# Nanobody interface with KHG/KDPG aldolase

The target is KHG/KDPG aldolase from Escherichia coli.

Target sequence: MKNWKTSAESILTTGPVVPVIVVKKLEHAVPMAKALVAGGVRVLEVTLRTECAVDAIRAIAKEVPEAIVGAGTVLNPQQLAEVTEAGAQFAISPGLTEPLLKAATEGTIPLIPGISTVSELMLGMDYGLKEFKFFPAEANGGVKALQAIAGPFSQVRFCPTGGISPANYRDYLALKSVLCIGGSWLVPADALEAGDYDRITKLAREAVEGAKL

Starting nanobody, numbered sequentially along the chain: EVQLLESGGGEVQPGGSLRLSCAASGFTFSDAVMSWYRQAPGKQREWVSTINSVGFTRYAESVKGRFTISRDNAKNTLYLQMSSLRAEDTAVYYCAALAERGLGGRGSYRELIDYWGQGTLVTVKP

Co-folded model of the target and the binder:
Amino acid sequence: MKNWKTSAESILTTGPVVPVIVVKKLEHAVPMAKALVAGGVRVLEVTLRTECAVDAIRAIAKEVPEAIVGAGTVLNPQQLAEVTEAGAQFAISPGLTEPLLKAATEGTIPLIPGISTVSELMLGMDYGLKEFKFFPAEANGGVKALQAIAGPFSQVRFCPTGGISPANYRDYLALKSVLCIGGSWLVPADALEAGDYDRITKLAREAVEGAKL
Amino acid sequence: EVQLLESGGGEVQPGGSLRLSCAASGFTFSDAVMSWYRQAPGKQREWVSTINSVGFTRYAESVKGRFTISRDNAKNTLYLQMSSLRAEDTAVYYCAALAERGLGGRGSYRELIDYWGQGTLVTVKP
């Protein structure tokens, strides 16, 4: 993509797990990001589900340069522009629409949209995209469904997300078409509420090391 | 041993251009966060620009639109293309790396260390 400052591939190949994060209090954003990086997880997806999400992205982008922070739950061109201005290095959407795809091709950061079907995948490919979320992964049939979708599309790569846990993420990572997975277990709500950043670092370390098994 | 060796400084007329280079060795360049800083006479060192391992760039407001940071990971080299230079751009320019030193002990935080070059002088004539 001609205007993107970095590629989706370089982001998604940085590590095996991308945490999907809900930040409820702005004060948690920076220490949580530092805890994840300390555990070996540098690519962070901060969802737009809370009022402080954009400010959290801005704070991480400014204060944690070793992190590669992006926005999740980007639903439209206006949100894409907002998170780009805040310093997001990538955007994730749960699905795709032509307005969002068009805005992404004209923007400066990669969009990694969610797909559940071959038709959605083909639409994204028409806009030149080659990397996608497979979302929601377990509800759509998991590893077997992704293998079936990926078969006709040898040039496409995936980040499966939705229902992925320590019990199953290696099964996804075993697929040649999978660059990394999205999961939420690395940043438990209770650990974040308690400021238990050592637990977040431990969970991140375990996920990274476990990916090599 | 980590080395950061800047070059390309010199004298230039206002409105002119210069390209700074920083040759890096002794660490995994492609994983590092690379930055340029500058220090004018009698002033504190200030941040100019940063480029991370995936190529995402940031700029100080004072240089936006005039300076371009880039990296060549195959050559272990950081660049700063400076254009539309002004008198206030006169400074010693430093290459900096935020890089992993190695695996630490228990509770192992990735130990990221700031490394600095010797600097290269840029003088924009009055």
């Amino acid at each position: 993509m001609k205007n993107w400052k970095t590629s989706a591939e370089s982001i998604l190949t940085t590590g095996p797990v991308v945490p999907v994060i809900v930040v409820k209090k702005l004060e948690h954003a920076v220490p949580m990001a530092k805890a994840l990086v300390a555990g070996g997880v540098r690519v962070l997806e901060v969802t737009l589900r809370t009022e402080c999400a954009v400010d959290a992205i801005r704070a991480i982008a400014k204060e944690v340069p070793e992190a590669i922070v992006g926005a999740g739950t980007v639903l439209n061109p206006q949100q894409l522009a907002e998170v780009t201005e805040a310093g997001a290095q990538f955007a994730i959407s749960p699905g795709l629409t032509e307005p969002l795809l068009k805005a992404a091709t004209e923007g400066t950061i990669p969009l990694i949209p969610g797909i559940s079907t071959v038709s959605e995948l083909m639409l994204g490919m028409d806009y030149g995209l080659k990397e996608f979320k497979f979302f929601p992964a377990e509800a759509n049939g998991g590893v077997k469904a992704l293998q079936a979708i990926a078969g006709p599309f040898s040039q496409v790569r995936f980040c499966p997300t939705g229902g992925i846990s320590p019990a199953n993420y290696r099964d996804y990572l075993a697929l040649k078409s999978v660059l990394c997975i999205g999961g939420s277990w690395l940043v438990p709500a209770d650990a974040l509420e308690a400021g238990d950043y050592d637990r977040i670092t431990k969970l991140a370390r375990e996920a990274v090391e476990g990916a090599k098994l | 041993e980590v080395q950061l060796l800047e070059s390309g400084g010199g004298e230039v007329q206002p409105g002119g251009s210069l390209r700074l280079s920083c040759a890096a060795s002794g660490f995994t360049f492609s994983d590092a966060v690379m930055s340029w800083y500058r220090q004018a006479p009698g002033k504190q060192r200030e941040w100019v620009s940063t480029i991370n391992s995936v190529g995402f760039t940031r700029y100080a407001e004072s240089v936006k639109g005039r300076f371009t940071i880039s990296r060549d990971n195959a050559k272990n080299t950081l660049y700063l293309q400076m254009s539309s230079l002004r008198a206030e751009d006169t400074a010693v320019y430093y290459c900096a790396a935020l890089a992993e030193r190695g695996l630490g002990g228990r509770g192992s935080y990735r130990e990221l260390i700031d490394y600095w070059g010797q600097g290269t002088l840029v003088t924009v004539k009055p």

All structures here are predicted, and every effect on binding is judged from a model's scoring of the interface, not measured.

## CDR2 and CDR3 near target Ala61 and Arg42

The first variant swaps binder Arg58 to Trp in CDR2 and Glu100 to Tyr in CDR3, and it is predicted to bind better. Arg58 hydrogen bonds to the backbone of target Ala61, whereas Trp58 only grazes target Ala61 and Gln89. Glu100 has no stable partner, but Tyr100 hydrogen bonds to the backbone of target Val37 and rests against target Arg42, as binder Asp31 now does too. This variant alone cannot divide the credit. Both swaps enter the parent sequence, on which further variants are built.

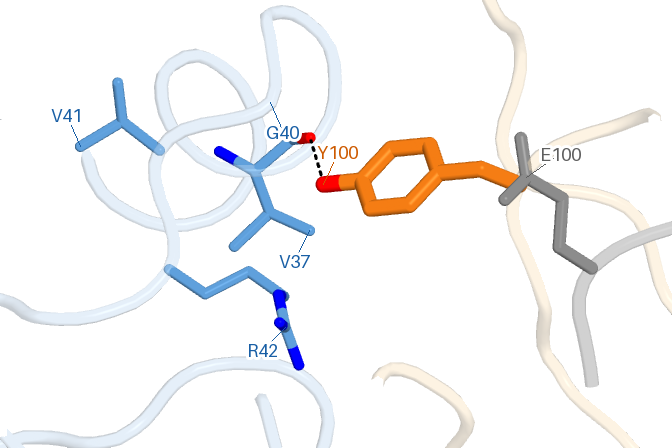
Binder Glu100 to Tyr, with the old side chain in gray, the new one in orange, and target Val37, Gly40, Val41 and Arg42 in blue. The close-ups each come from a single predicted structure, whose polar contacts are dashed; only those that persist from model to model count as bonds in the text.

Changing binder Trp58 back to Arg gives a variant far inferior by the score. The arginine lies against target Lys62 and hydrogen bonds to its backbone. CDR3 gains contacts, but target Arg42 loses its salt bridge to binder Asp31 and its hydrogen bond to binder Ser53. Trp58 stays, and may matter more for how the nanobody sits than for its own light contacts.

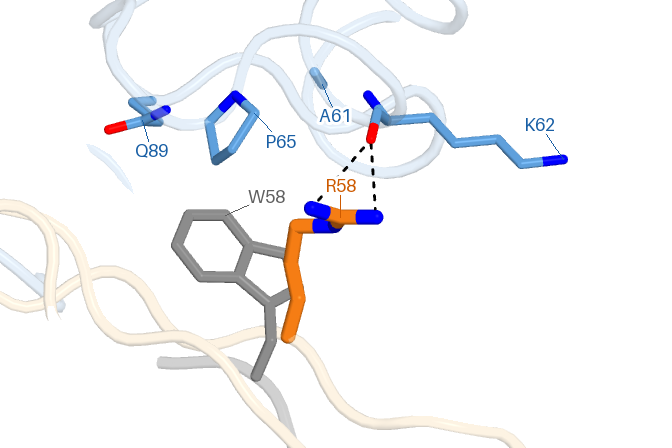
Binder Trp58 to Arg, with target Ala61, Lys62, Pro65 and Gln89.

Swapping binder Tyr100 to Phe and Ile113 to Val leaves predicted binding about the same. Phe100 keeps the ring against target Arg42 but, lacking a hydroxyl, loses the hydrogen bond to target Val37. Binder position 113 makes no lasting contact in either form, while binder Arg106 reaches target Thr13 and Thr14. The ring seems to matter more than the hydroxyl. Neither swap is kept.

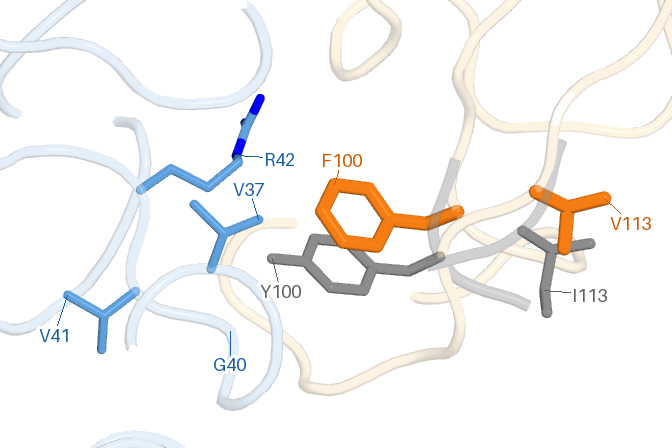
Binder Tyr100 to Phe and Ile113 to Val, with target Val37, Gly40, Val41 and Arg42.

With binder Trp58 to Phe, the nanobody is predicted to bind worse. The smaller ring still brushes target Ala61 and Gln89, and now Pro65. Elsewhere, binder Gly107 and Ser108 gain hydrogen bonds, but Tyr100 loses its bond to target Val37, and binder Asp31 and Leu112 stop packing against target Arg42 and Glu66, respectively. An aromatic ring alone appears insufficient, so the bulkier Trp remains.

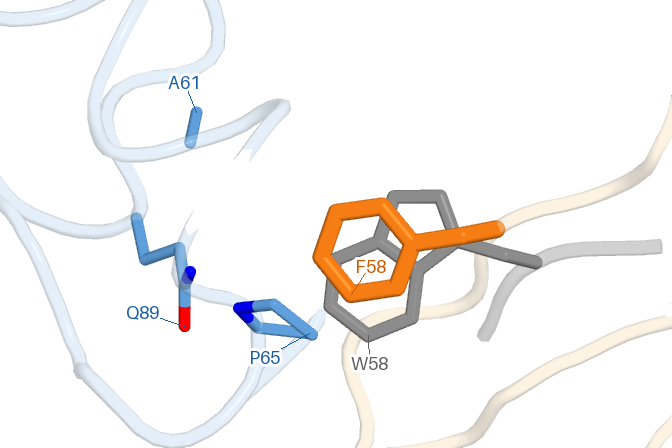
Binder Trp58 to Phe, with target Ala61, Pro65 and Gln89.

## The loops facing target Arg205, Arg42 and Gln89

Binder Gly105 to Arg, in CDR3, is probably inferior by the score. The glycine backbone hydrogen bonds to target Lys212. Arginine instead lies along target Arg205 and Glu209 in the same helix, forming a salt bridge with Glu209. That charge pair may not repay the loss of the backbone bond or of glycine's flexibility, and the parent sequence keeps Gly105.

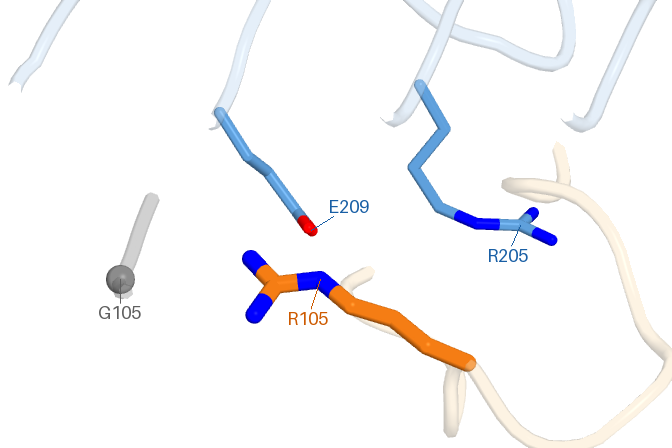
Binder Gly105 to Arg, with the old binder laid onto the new pose beside target Arg205 and Glu209.

A variant combining binder Asp31 to Tyr in CDR1 with Phe56 to His in CDR2 is predicted to bind far worse. In the parent sequence, Asp31 forms a salt bridge with target Arg42, and Phe56 nestles against target Lys5, Thr6, Gln89 and Ile109. The variant cannot be placed reliably on the target, so its contacts are unknown. The lost charge, the more polar ring or both could be responsible, and both swaps are dropped.

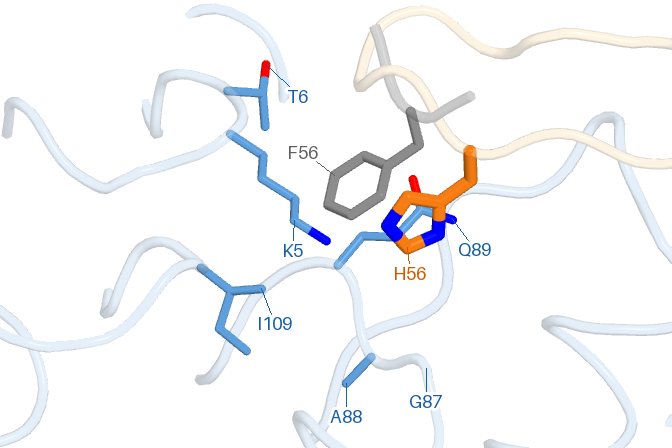
Binder Phe56 to His, with target Lys5, Thr6, Gly87, Ala88, Gln89 and Ile109.

Together, binder Arg101 to Lys and Gly104 to Arg are slightly superior by the score. Position 101 has no steady partner before or after. Gly104 has none either, and Arg104 brings its positive charge near that of target Arg42, which would normally be unfavorable. The contacts do not explain this small gain. Both swaps join the parent sequence.

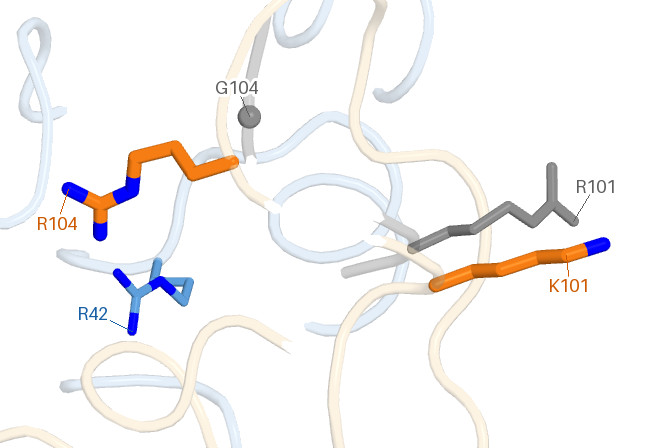
Binder Gly104 to Arg and Arg101 to Lys, with target Arg42.

Binder Tyr100 to Phe, now paired with Arg110 to Ser, scores about level with the parent sequence. Phe100 holds on to target Arg42 and lets go of target Val37. Ser110 gives up both the packing and the like-charge approach that Arg110 has with target Arg205, and binder Val54 loses its hold on target Thr6, Ser10 and Ile11. Phe again looks tolerable, although opposing effects could be cancelling. Neither swap carries forward.

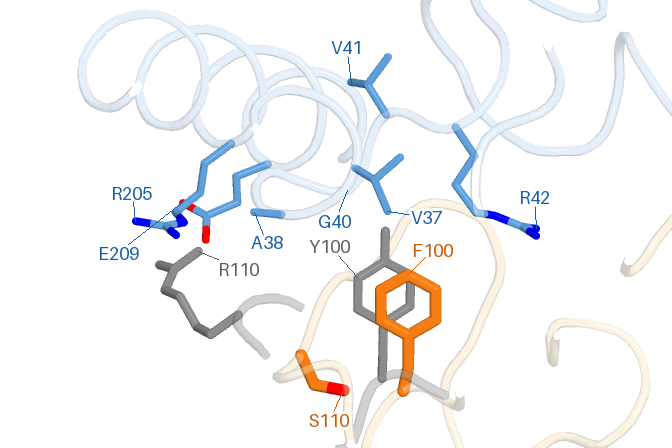
Binder Tyr100 to Phe and Arg110 to Ser, with target Val37, Ala38, Gly40, Val41, Arg42, Arg205 and Glu209.

Predicted binding is far worse when binder Trp58 to Arg accompanies Tyr100 to Asp. Position 58 trades a faint touch on target Gln89 for packing against target Lys62. Asp100 keeps none of the tyrosine's contacts with target Val37 and Arg42, and binder Asp31 loses its salt bridge. An acid at position 100 might be expected to pair with target Arg42, yet neither Asp nor the original Glu does so steadily. The cost of each swap cannot be separated here, and both are discarded.

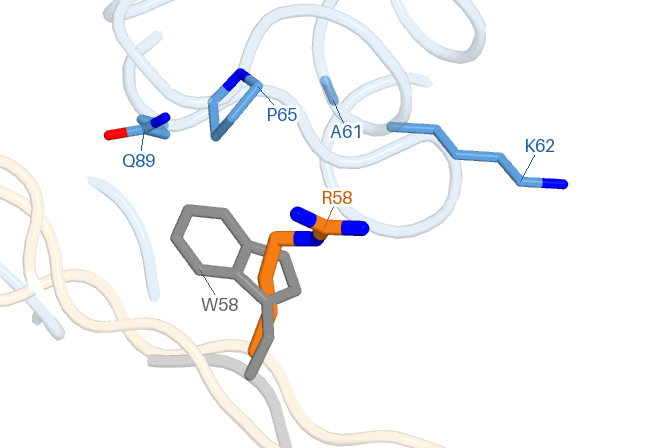
Binder Trp58 to Arg, with target Ala61, Lys62, Pro65 and Gln89.

## Around target Arg42, Glu66 and the N-terminal segment

The variant with binder Asp31 to Glu and Leu112 to Lys is far inferior by the score. Glu31 reproduces the aspartate's contacts with target Arg42, including the salt bridge. In CDR3, Lys112 replaces leucine's packing against target Glu66 with a salt bridge. Around them, binder Leu98 leaves target Glu66, binder Ser53 loses its bond to target Arg42, and binder Tyr100 moves its hydrogen bond from target Val37 to Glu66. The lysine may disturb a patch better served by nonpolar packing, but the longer Glu31 could also contribute. Neither is kept.

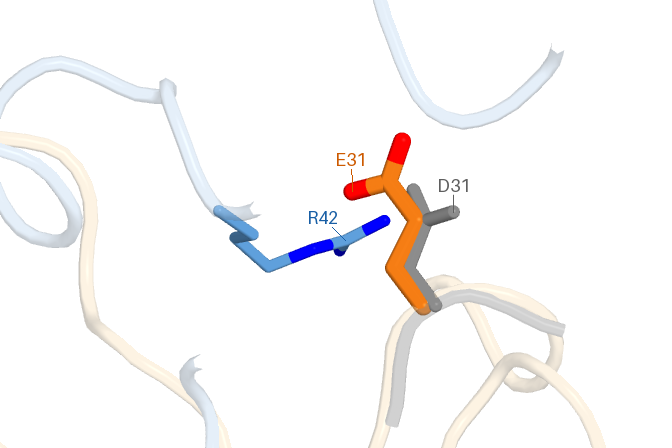
Binder Asp31 to Glu, with target Arg42.

Swapping binder Asp31 to Phe and Leu98 to Val yields a nanobody predicted to bind worse. Phe31 retains the backbone hydrogen bond and packing with target Arg42 but cannot form the salt bridge. Val98, like the leucine, contacts target Glu66. Binder Tyr109 gains bonds to target Arg205 and Glu209, while binder Val54 slips off target Ser10 and Ile11. The missing charge is a plausible cause, though not isolated here, and the parent sequence stands.

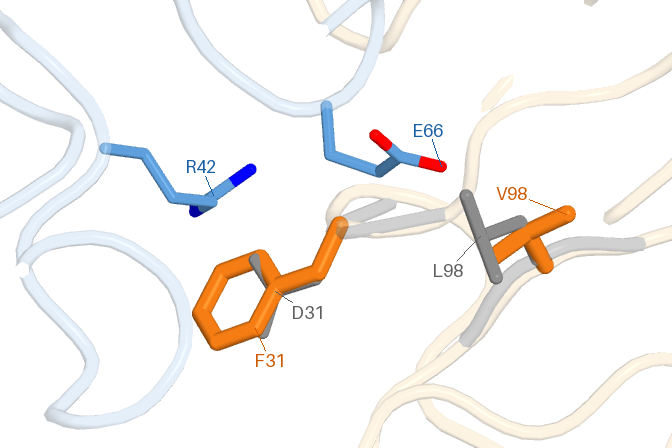
Binder Asp31 to Phe and Leu98 to Val, with target Arg42 and Glu66.

On its own, binder Val54 to Asn in CDR2 is far inferior by the score. The valine fits against target Ser10, Ile11 and Ile68 and makes a backbone hydrogen bond with target Thr6. With asparagine, no dependable binding arrangement emerges. A polar amide is probably a poor match for a surface lined by isoleucines, so Val54 stays.

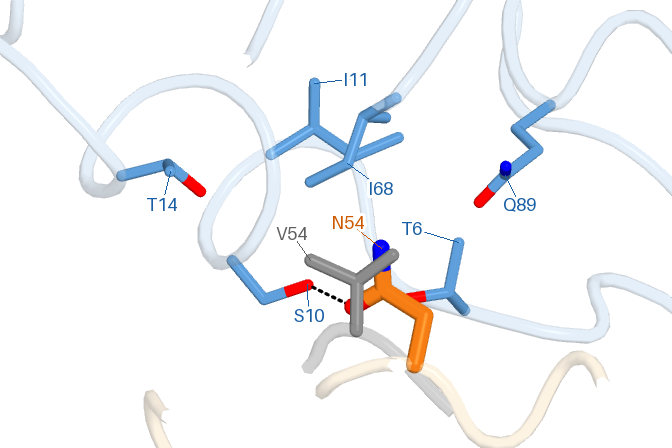
Binder Val54 to Asn, with target Thr6, Ser10, Ile11, Thr14, Ile68 and Gln89.

The binder Asp31 to Gln variant is predicted to bind worse. Glutamine preserves the backbone hydrogen bond and packing with target Arg42, but the salt bridge disappears. New contacts from binder Tyr100 to target Gly40 and from binder Tyr109 to target Gly39 do not make up the difference. As a lone swap, this is the clearest sign that the negative charge at position 31 is useful. Asp31 is retained.

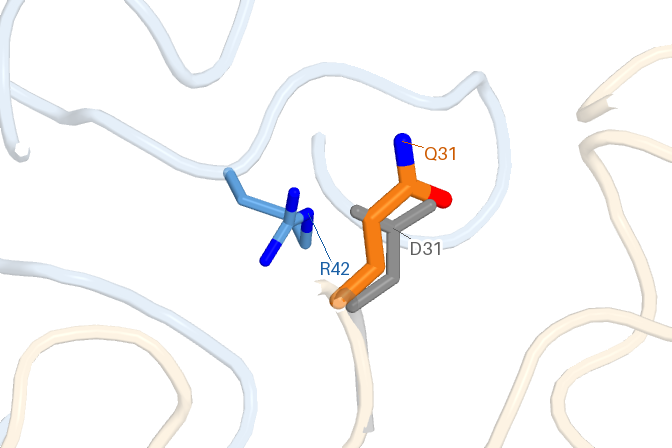
Binder Asp31 to Gln, with target Arg42.

Binder Gly55 to Gln comes out slightly inferior by the score. Either residue only skims target Lys5. Binder Trp58 engages target Ala61 and Pro65 more closely, while binder Asp31 loses its salt bridge and binder Leu98 parts from target Glu66. The small cost seems indirect, perhaps reflecting a shift in how CDR2 sits, and the glycine remains.

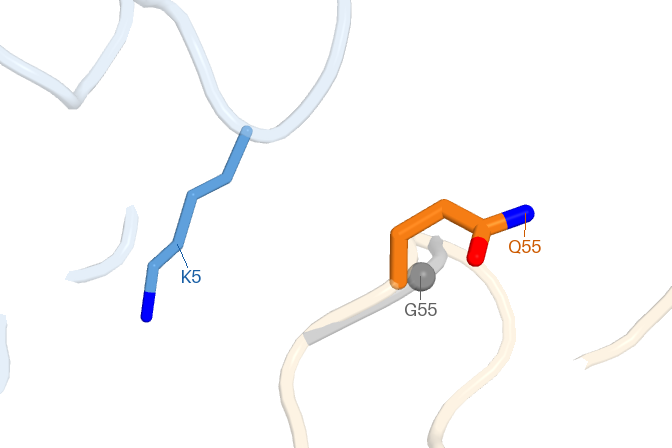
Binder Gly55 to Gln, with target Lys5.

## CDR3 between target Arg205 and Arg42

With binder Arg110 to Asp, the nanobody is predicted to bind slightly better. Arg110 presses against target Arg205, putting positive charges close together. Asp110 makes only glancing contact with target Ala38 and Arg205, and binder Tyr100 gains packing against target Gly40. No new salt bridge appears, so relief of repulsion may be the benefit, although the earlier variant containing Ser110 shows no net gain. Asp110 enters the parent sequence.

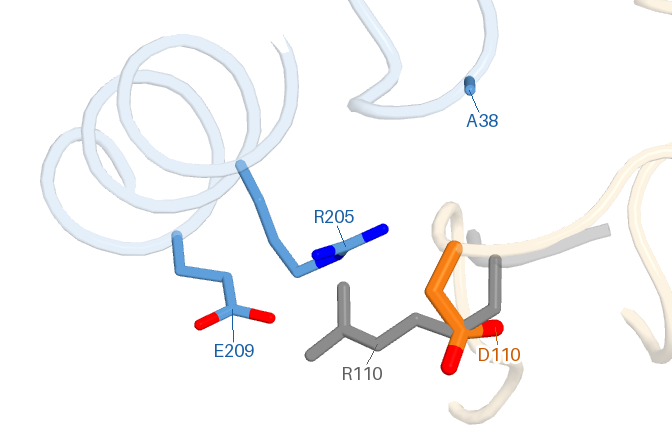
Binder Arg110 to Asp, with target Ala38, Arg205 and Glu209.

Binder Arg104 to Gly with Asp110 to Thr makes little difference to the score. Gly104 removes the positive charge near target Arg42 and has no stable contact, while Thr110 leans on target Arg205. Binder Arg106 settles against target Val208 and the like-charged Lys212. Neither Arg104 nor an acid at position 110 looks essential, though the swaps could offset each other. The parent sequence is unchanged.

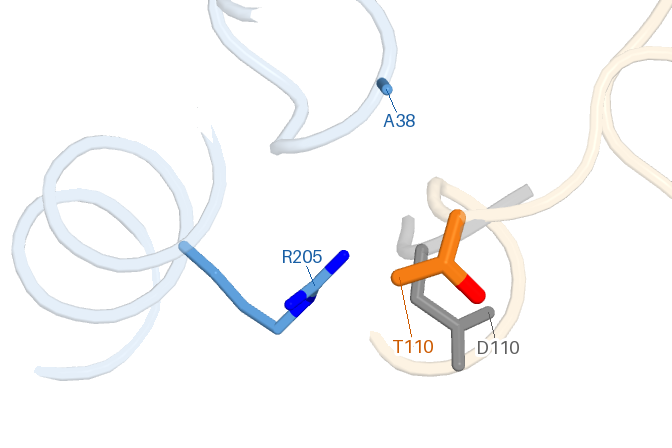
Binder Asp110 to Thr, with target Ala38 and Arg205.

Changing binder Tyr100 to Thr makes predicted binding far worse. Tyrosine reaches the backbone of target Val37 and covers target Gly40 and Arg42, whereas the short threonine scarcely meets Arg42. Binder Asp31 also loses its salt bridge, and binder Val33 comes away from target Pro65. Alongside the tolerated Phe variants, this suggests that a large ring supports the surrounding contacts in a way a small polar side chain cannot. Tyr100 stays.

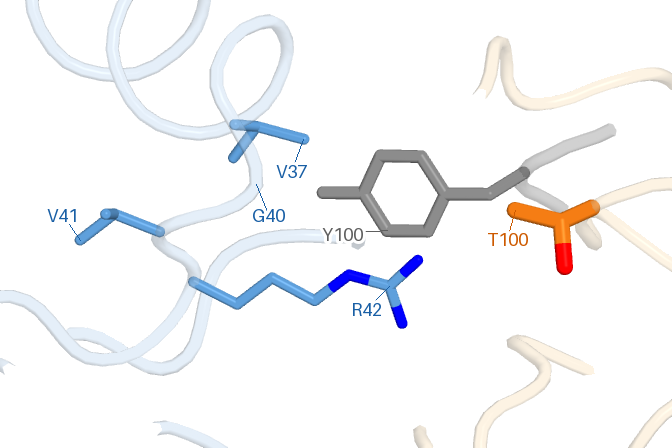
Binder Tyr100 to Thr, with target Val37, Gly40, Val41 and Arg42.

## The whole interface

The best design overall carries Arg58 to Trp, Glu100 to Tyr, Arg101 to Lys, Gly104 to Arg and Arg110 to Asp. It is predicted to bind far better than the starting nanobody, and its interface is modelled with moderate confidence.

Final sequence: EVQLLESGGGEVQPGGSLRLSCAASGFTFSDAVMSWYRQAPGKQREWVSTINSVGFTWYAESVKGRFTISRDNAKNTLYLQMSSLRAEDTAVYYCAALAYKGLRGRGSYDELIDYWGQGTLVTVKP

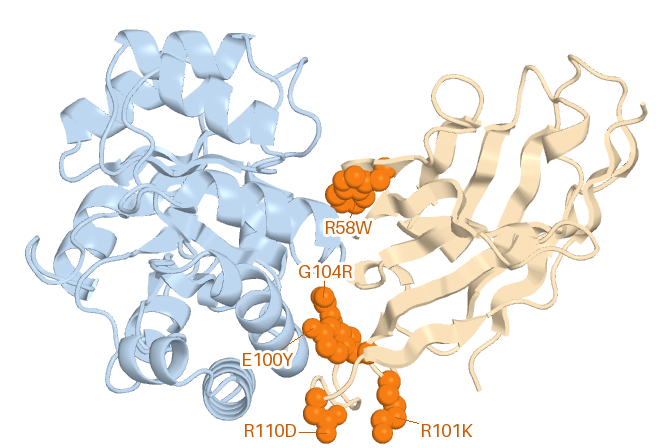
The whole final complex, with the target in pale blue, the binder in pale orange and the side chains that differ from the start as orange spheres.

The predictions favor a binder that surrounds target Arg42 with an aspartate at position 31, a hydrogen bond from Ser53 and an aromatic ring at position 100, where Phe appears able to stand in for Tyr. In CDR2 they favor nonpolar Val54 against target Ile11 and Ile68, and bulky Trp58 despite its sparse contacts. Binder Phe56, Leu98 and Leu112 supply further packing and look worth keeping, though each is changed only alongside another swap. Replacing binder Arg110 with Asp beside target Arg205 brings a slight predicted gain.

The predictions disfavor a neutral residue at binder position 31, a polar amide at 54, Arg or Phe at 58, and small or acidic side chains at 100. With weaker evidence, they also favor leaving binder Gly55 and Gly105 alone. Variants with new salt bridges to target Glu66 or Glu209 show no predicted benefit, so the priority is to preserve the contacts around target Arg42 and the nonpolar packing of CDR2.